Student: The target is a bacterial AAA domain-containing protein, possibly just one domain of it. Which part does our nanobody face?

Tutor: A helical surface and its neighbouring loops. All structures and binding effects here are computed rather than measured, and may be mistaken.

Student: Here is the target: MKRKIYKELIKWKRESAGHTAILIDGARRVGKSYIAEEFAKKEYRSYILIDFNRVNEEIKDLFTNYLQDLDMLFLYLANFYNVKLYERETLLIFDEVQLCPKARAAIKYLVADGRYDYLETGSLMSIKKNVEDIVIPSEERHLKMYPLDFEEFLWALGNETLMEFIKNVFRIRKLWGRHYIGKRWIISGSILS

And the starting binder: EVQLVESGGGVVQPGRSLRLSCAASGFTFKDYFMHWVRQAPGKGLEWIGNIFPGGMKRYNPSLKSLVTISRDDSTNTLYLQMNSLRAEDTAIYYCARQLSIPDRRGVSLTIDYWGKGTLVTVSS

Modelled complex:
């Protein structure tokens, strides 16, 4: 049970063999980005995390201007993030991908190109609302993540001190409401705000 | 033949500004990523920043407030503007060209040509 989400990422990497992207689908602030980055650090030679909440327009424009020239797209990304890229040993993480519709639409072309592996985070409902093109299952695998999955992931990493800190921050319960006690205080809908 | 020639170095007082130039020849300058790097006496190389084809820029975070990189593709010239100079900015300043050939096996960030450098001395 501990590492369930991480085991699913490992399974995807092995089984997909670069033929699909993976989307971590979940509510905001359920730890999607943290898990994605930890997975990248452990399983890939290098990675780029593109945080579409905080990225400047120059990076967003790359997906508009260079979709027909992926060599230049990757050269610009590598230089912007100062990261070497290695075929099938680099993970590109598209964090909150619904905030850049052009990057979301680019996923099928990036997967077809096949040079690198791709992980997206977001909410499938928000993605469907904001993007006209639909990425089909043969191009993308979906992984649903819940708040409890993040707590279990932290325990699998041996981050019990961090877990206790997170639990102490949220002992006040007023920010969370209380409907279920699977671990006696986890609540549906929101862990962080 | 690829050549990078830095100029504009010299002795400046602390608190002053200085603009360095790098004249490039022997290649299609507008298509290359270009870098500024410096070496203080007795120290290793310190990356200052780069500028992309098309003008996007990146800087060493510790120097970002002090420097501005620009390029003029019509004159094949790279510039480094330095402000509020301090004694610790005394260094040899190098212009450098990045190898920009994409490789389907990956992307490497390699410097293939260096200028001879220009000395900047910040003297109180």
């Amino acid at each position: 049970m501990k590492r369930k989400i991480y085991k699913e990422l490992i399974k995807w990497k092995r089984e997909s063999a670069g033929h699909t992207a993976i989307l971590i689908d979940g509510a905001r602030r359920v730890g999607k980005s943290y898990i994605a980055e930890e997975f990248a650090k452990k399983e890939y030679r290098s990675y780029i995390l593109i945080d579409f909440n905080r990225v400047n327009e120059e990076i967003k424009d790359l997906f508009t201007n260079y979709l027909q020239d992926l060599d230049m797209l990757f050269l610009y990304l590598a230089n912007f993030y100062n990261v070497k890229l290695y075929e099938r040993e680099t993970l590109l993480i598209f964090d909150e991908v619904q905030l850049c519709p052009k990057a979301r639409a680019a996923i099928k072309y990036l997967v077809a190109d096949g040079r690198y592996d791709y992980l997206e985070t977001g909410s499938l409902m928000s993605i469907k609302k904001n993007v006209e093109d639909i990425v089909i299952p043969s191009e993308e695998r979906h992984l649903k993540m819940y708040p409890l999955d993040f707590e279990e992931f932290l325990w699998a990493l041996g981050n019990e001190t961090l877990m206790e800190f997170i639990k102490n921050v949220f002992r006040i319960r007023k920010l969370w409401g209380r409907h279920y006690i699977g671990k006696r205080w986890i609540i549906s809908g929101s862990i962080l705000s | 033949e690829v050549q990078l020639v830095e100029s504009g170095g010299g002795v400046v007082q602390p608190g002053r500004s200085l603009r360095l130039s790098c004249a490039a020849s022997g290649f299609t300058f507008k298509d290359y990523f270009m870098h500024w790097v410096r070496q203080a006496p007795g120290k290793g190389l310190e990356w200052i920043g780069n500028i992309f084809p098309g003008g996007m820029k990146r800087y060493n975070p510790s120097l970002k407030s002090l420097v501005t990189i620009s390029r003029d593709d019509s004159t094949n010239t790279l510039y480094l503007q330095m402000n509020s100079l301090r004694a610790e900015d005394t260094a040899i300043y190098y212009c450098a060209r990045q190898l920009s050939i994409p490789d389907r096996r990956g992307v490497s960030l390699t410097i293939d040509y260096w200028g001879k450098g220009t000395l900047v001395t910040v003297s109180s």

Numbering is sequential along each chain, with no antibody scheme. In the binder's CDR3, Gln98 hydrogen-bonds to target Asn79. Tell me what Gln98Ser does to affinity.

Tutor: Lowers it sharply, by prediction. No reliable pose emerges; serine may be too short to reach Asn79.

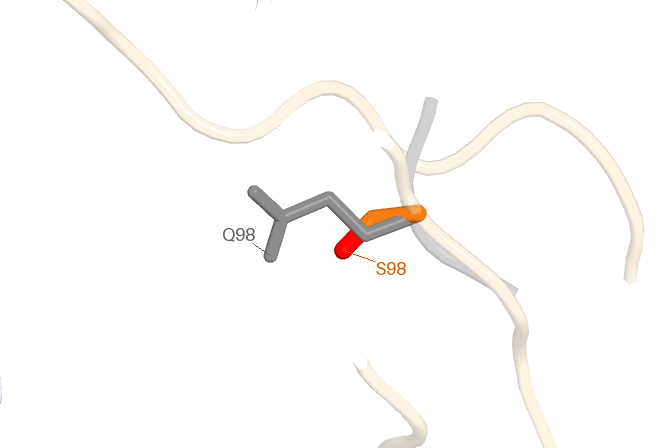
Gln98Ser, old side chain gray and new orange; target residues, otherwise blue, are too distant to draw. In every panel, a dashed line is a polar contact in that particular model; the description keeps to bonds found in a majority of the models.

Student: Binder Phe33, in CDR1, rests against target Leu75, Tyr76 and Asn79. Should Phe33Tyr be avoided?

Tutor: Yes, predicted binding drops steeply. The pose is uncertain, but burying an extra hydroxyl against this helix could be costly.

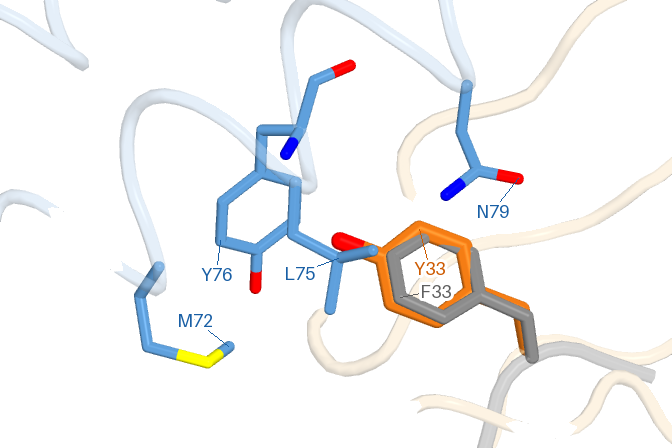
Phe33Tyr with target Met72, Leu75, Tyr76 and Asn79.

Student: In CDR3, Arg105 pairs backbones with target Glu87, and Leu109 contacts target Ala78, Asn79 and Asn82. Does Phe33Leu + Arg105Gly + Leu109Arg strengthen binding?

Tutor: No, modelled binding gets far weaker. With three edits together and no dependable structure, none can be singled out.

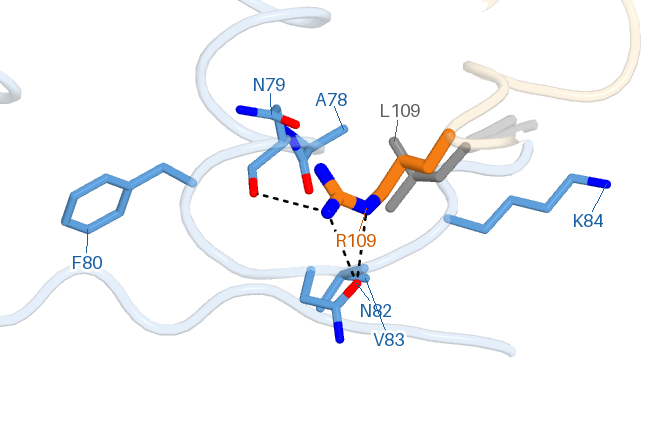
Leu109Arg with target Ala78, Asn79, Asn82 and Lys84.

Student: Met56 in CDR2 touches target Glu58 and Phe80. In CDR3, Pro102 meets target Asp71, while Val107 nestles among target Phe74, Leu75, Ala78 and Leu85, pairing backbones with the last. Does Met56Asp + Pro102Gly + Val107Leu weaken binding?

Tutor: Yes, severely, in the prediction, leaving no trustworthy pose. Aspartate might repel Glu58, glycine loosen the loop, or leucine crowd its neighbours.

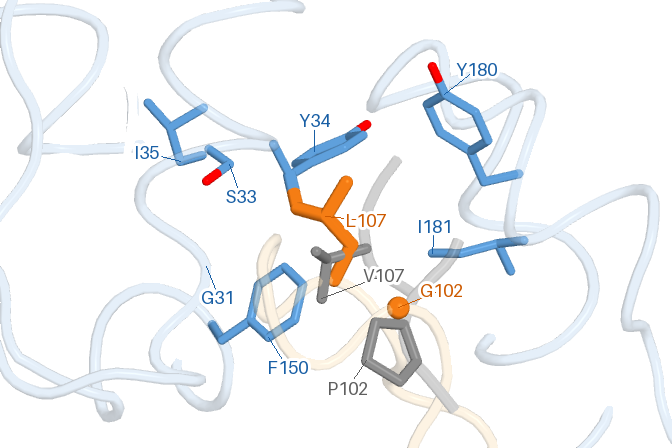
Val107Leu and Pro102Gly with target Ser33, Tyr34, Ile35 and Phe150.

Student: CDR2's Phe52 lies against target Tyr76, Asn79 and Phe80. Relative to the best design so far, would Phe52Tyr be expected to raise or lower binding?

Tutor: Lower it, most likely. The placement is unresolved; perhaps this largely aromatic patch offers the hydroxyl no good partner.

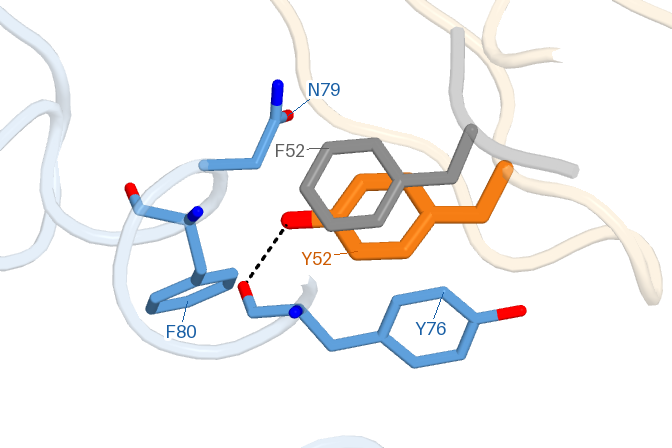
Phe52Tyr with target Tyr76, Asn79 and Phe80.

Student: In CDR3, Arg104 salt-bridges target Asp113, bonds to its backbone and presses against the target's like-charged Arg115. Binder Gly106 grazes target Leu85, Tyr86, Glu87 and Tyr116. True or false: Gln98Arg + Arg104Tyr + Gly106Trp makes a weaker binder.

Tutor: True, it is predicted to be much weaker, with no credible pose. Lost polar contacts or added bulk could be responsible.

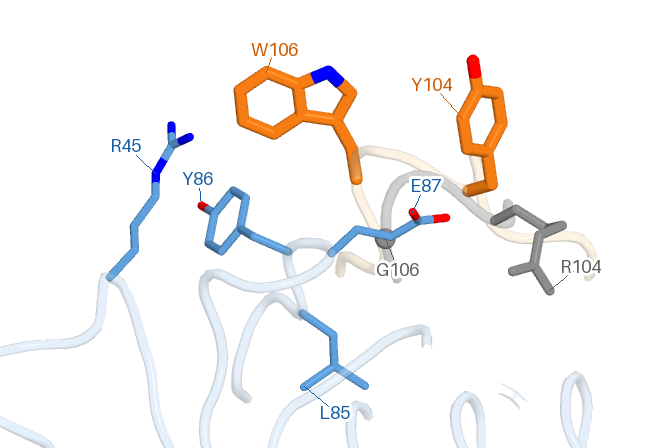
Arg104Tyr and Gly106Trp with target Arg45, Leu85, Tyr86 and Glu87.

Student: Binder Pro102 sits against target Asp71. Tell me what Pro102Asn does to affinity.

Tutor: Raises it, in the model. Asparagine hydrogen-bonds to Asp71's backbone, which probably helps, as proline has no donor to offer. This candidate becomes the best design so far.

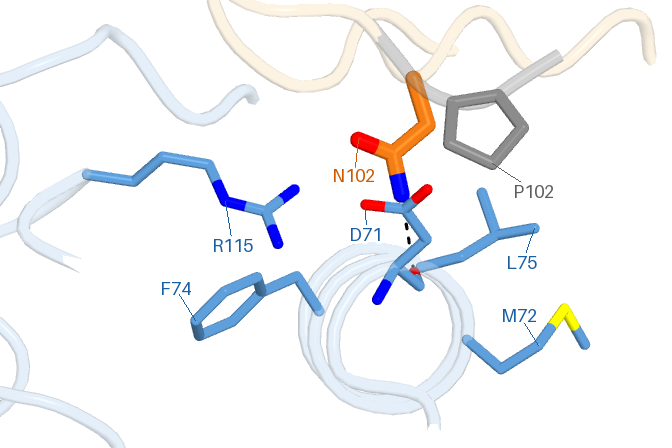
Pro102Asn with target Asp71, Met72, Phe74 and Leu75.

Student: Gly54 in CDR2 only brushes target Tyr76. Should Gly54Arg be avoided?

Tutor: Not necessarily; it's predicted to be neutral. Arginine touches and hydrogen-bonds to target Tyr66, but binder Pro53 loses its backbone bond to target Tyr76, and binder Leu109 leaves target Asn82. These may cancel out, and Gly54 stays.

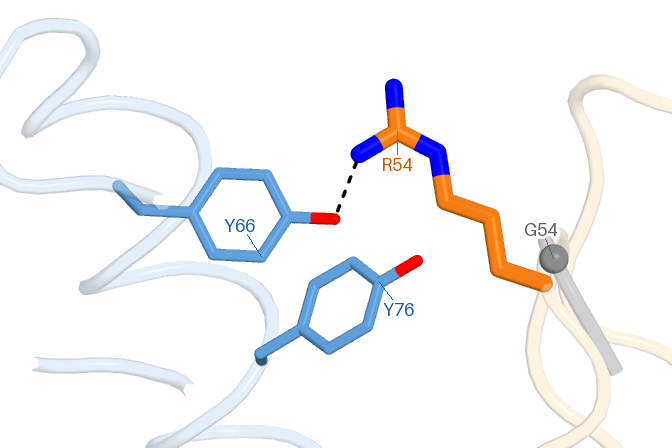
Gly54Arg with target Tyr66 and Tyr76.

Student: Binder Gly54 and Gly106 hardly reach the target, while Arg105 pairs backbones with target Glu87. Does Gly54Arg + Arg105Ser + Gly106Pro strengthen binding?

Tutor: No, computed binding gets far weaker, without a settled pose. Gly54Arg alone is neutral, so suspicion falls on the CDR3 edits; proline might distort the backbone pairing.

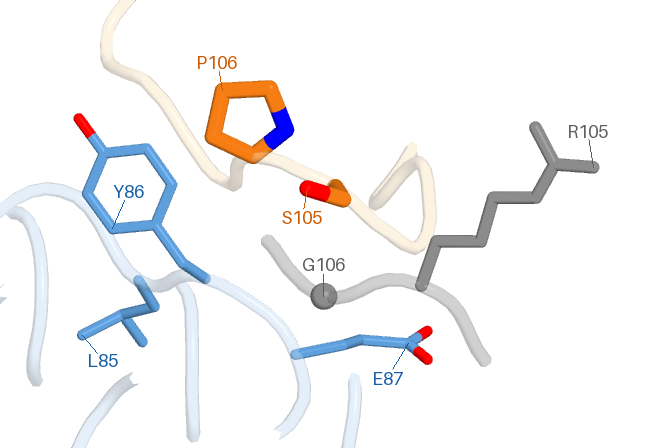
Gly106Pro and Arg105Ser with target Leu85, Tyr86 and Glu87.

Student: Binder Asn102 bonds to the backbone of target Asp71. Does Asn102Ile weaken binding?

Tutor: Yes, it is predicted to. Isoleucine leans on target Asp71 and Leu75 without that bond, and binder Leu109 loses target Asn82. Since proline also trails asparagine, the hydrogen bond seems to matter more than nonpolar contact.

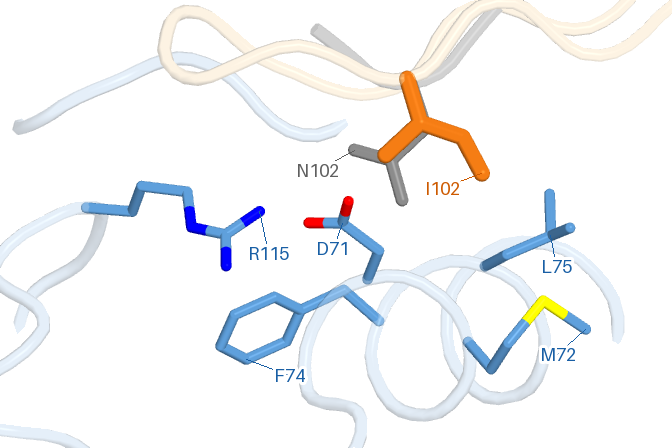
Asn102Ile with target Asp71, Met72, Phe74 and Leu75.

Student: In the best design so far, binder Arg104 merely skims target Glu87. Would Arg104Trp be expected to raise or lower binding?

Tutor: Lower it greatly, most likely. No convincing pose appears, and that faint contact doesn't explain the loss. Positive charge may suit the nearby acidic residues.

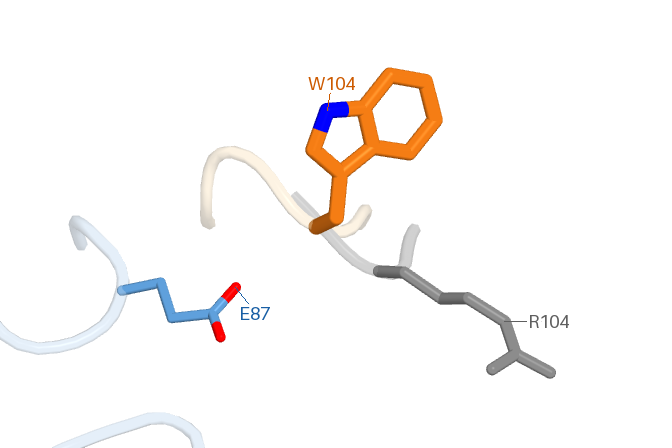
Arg104Trp with target Glu87.

Student: Binder Phe33 still covers target Leu75, Tyr76 and Asn79. True or false: Phe33Leu alone makes a weaker binder.

Tutor: False, predicted binding becomes stronger. Leucine keeps only Leu75, but the binder shifts: its Phe52 and Pro53 reach target Met72, and Phe52 also reaches Leu75. That nonpolar packing may outweigh contacts CDR2 gives up with target Glu58, Tyr76 and Phe80. Leu33 is carried forward with Asn102.

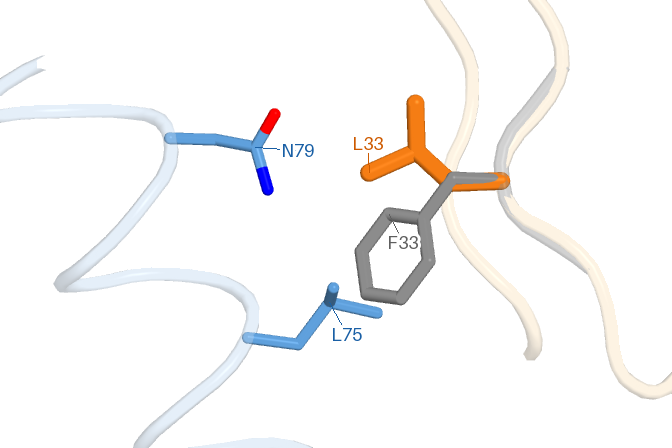
Phe33Leu with target Leu75 and Asn79.

Student: Now binder Leu33 touches target Leu75, and Met56 touches target Tyr66 and Tyr76. CDR2's Arg58 lies along target Tyr76 and Phe80, bonding to Asn79's backbone. Tell me what Leu33Phe + Met56Phe + Arg58Asn does to affinity.

Tutor: Lowers it substantially, by prediction. The pose moves and Phe33 regains its contacts. Phe56 meets target Glu58 and Phe80, and Asn58 bonds to Phe80's backbone. Binder Phe52 trades target Met72, Leu75 and Tyr76 for Phe80, possibly a poor exchange, though no single edit can be blamed.

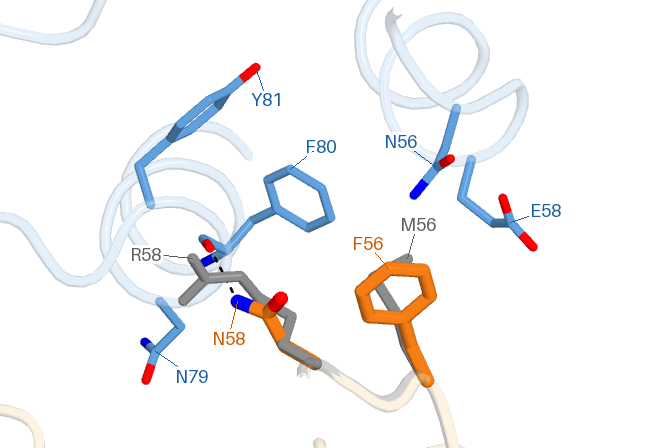
Arg58Asn and Met56Phe with target Glu58, Asn79 and Phe80.

Student: Binder Leu109 now contacts target Ala78, Asn79, Asn82, Val83 and Lys84. Should Leu109Phe be avoided?

Tutor: As a lone edit here, yes: modelled binding drops heavily. The ring keeps Ala78, Asn82 and Val83, but the binder moves. Despite some new contacts, its Leu33 and Phe52 both lose target Leu75, and Phe52 loses Met72, apparently undoing the packing that came with Leu33.

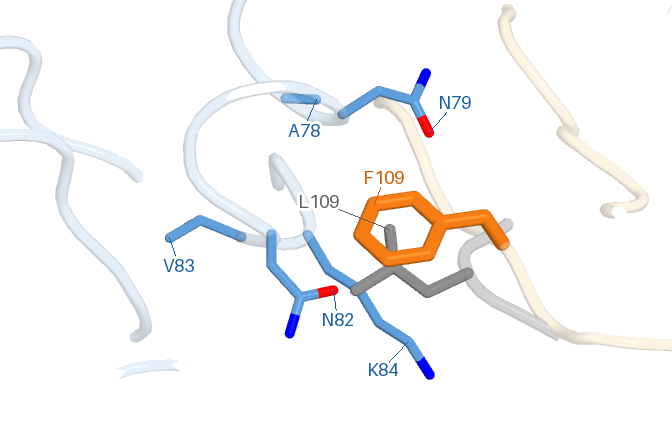
Leu109Phe with target Ala78, Asn79, Asn82, Val83 and Lys84.

Student: Binder Arg58 spans target Tyr76, Phe80 and the Asn79 backbone. Does Arg58Val strengthen binding?

Tutor: No, predicted binding gets weaker. Valine keeps only Tyr76, probably lacking both the reach and the hydrogen-bond donors. As the pose shifts, binder Arg104 also loses a salt bridge to target Glu87.

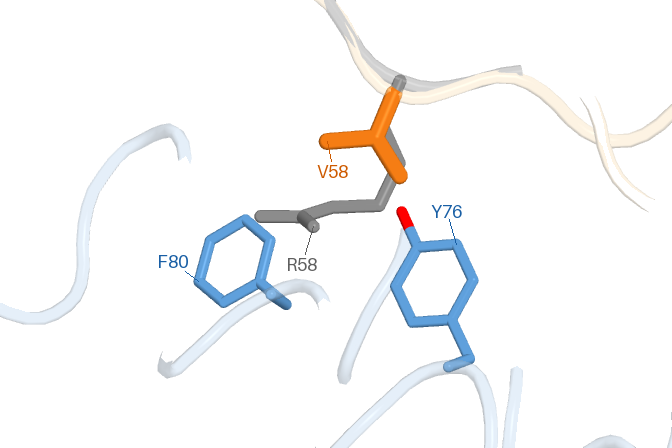
Arg58Val with target Tyr76 and Phe80.

Student: Binder Gly106 makes glancing contact with target Leu85, Glu87 and Tyr116. Does Gly106Leu weaken binding?

Tutor: No, computed binding looks unaffected. Leucine settles against target Tyr86, perhaps offset by binder Arg58 losing target Tyr76 and binder Val107 losing target Phe74. The best design so far stays unchanged.

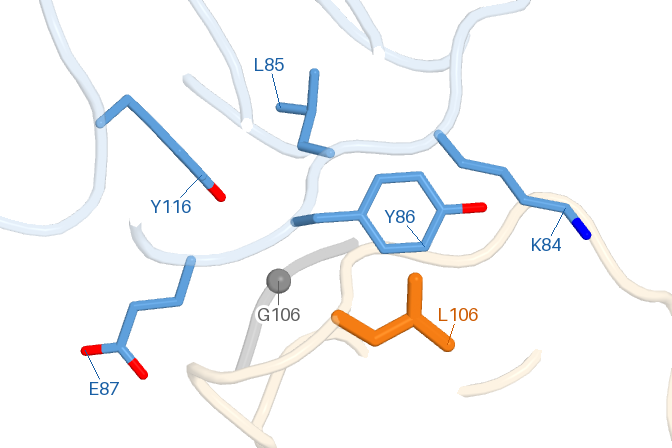
Gly106Leu with target Leu85, Tyr86, Glu87 and Tyr116.

Student: So binder Leu33 holds target Leu75, Gly106 touches little, and Leu109 lies between target Ala78 and Lys84. Would Leu33Phe + Gly106Leu + Leu109Phe be expected to raise or lower binding?

Tutor: Raise it, most likely, and all three edits are kept. Phe33 covers target Leu75, Tyr76 and Asn79, Leu106 meets target Tyr86, and Phe109 contacts target Ala78, Asn79 and Asn82. CDR2 shifts off target Met72 and Leu75, recovering contacts with Glu58, Tyr76 and Phe80. Since Leu109Phe alone hurts and Gly106Leu alone is neutral, the edits seem to depend on one another, perhaps through this pose.

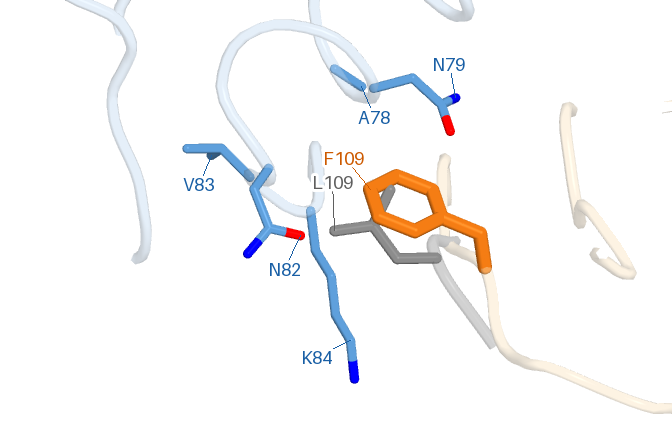
Leu109Phe in the combined candidate, with target Ala78, Asn79 and Asn82.

Student: Which candidate is best overall?

Tutor: That one, which amounts to Pro102Asn + Gly106Leu + Leu109Phe. It is predicted to bind far better than the start, with a confidently modelled interface: EVQLVESGGGVVQPGRSLRLSCAASGFTFKDYFMHWVRQAPGKGLEWIGNIFPGGMKRYNPSLKSLVTISRDDSTNTLYLQMNSLRAEDTAIYYCARQLSINDRRLVSFTIDYWGKGTLVTVSS

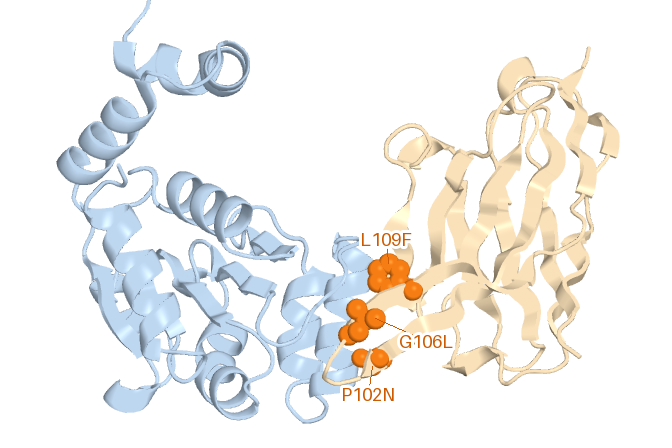
The final complex, target pale blue and binder pale orange, with side chains that differ from the start as orange spheres.

Student: What does this target want from a binder?

Tutor: The predictions favor nonpolar cover for the target helix from Leu75 to Phe80: binder Phe52, and phenylalanine or leucine at 33. Met56 and Val107 add packing, though neither is varied alone. Size depends on context, with Leu109 suiting Leu33, and Phe109 working alongside Phe33 and Leu106.

Around that core, they favor polar side chains: binder Gln98 for target Asn79, Asn102 for the backbone of target Asp71, Arg58 for the backbones of target Asn79 and Phe80, and Arg104 for the target's acidic Glu87 and Asp113. Binder Arg105 and Val107 pair backbones with target Glu87 and Leu85.

They disfavor tyrosine at binder positions 33 and 52, shorter side chains at 58 and 98, nonpolar ones at 102 and tryptophan at 104. Because the pose can shift, an edit is best judged together with the residues that accompany it.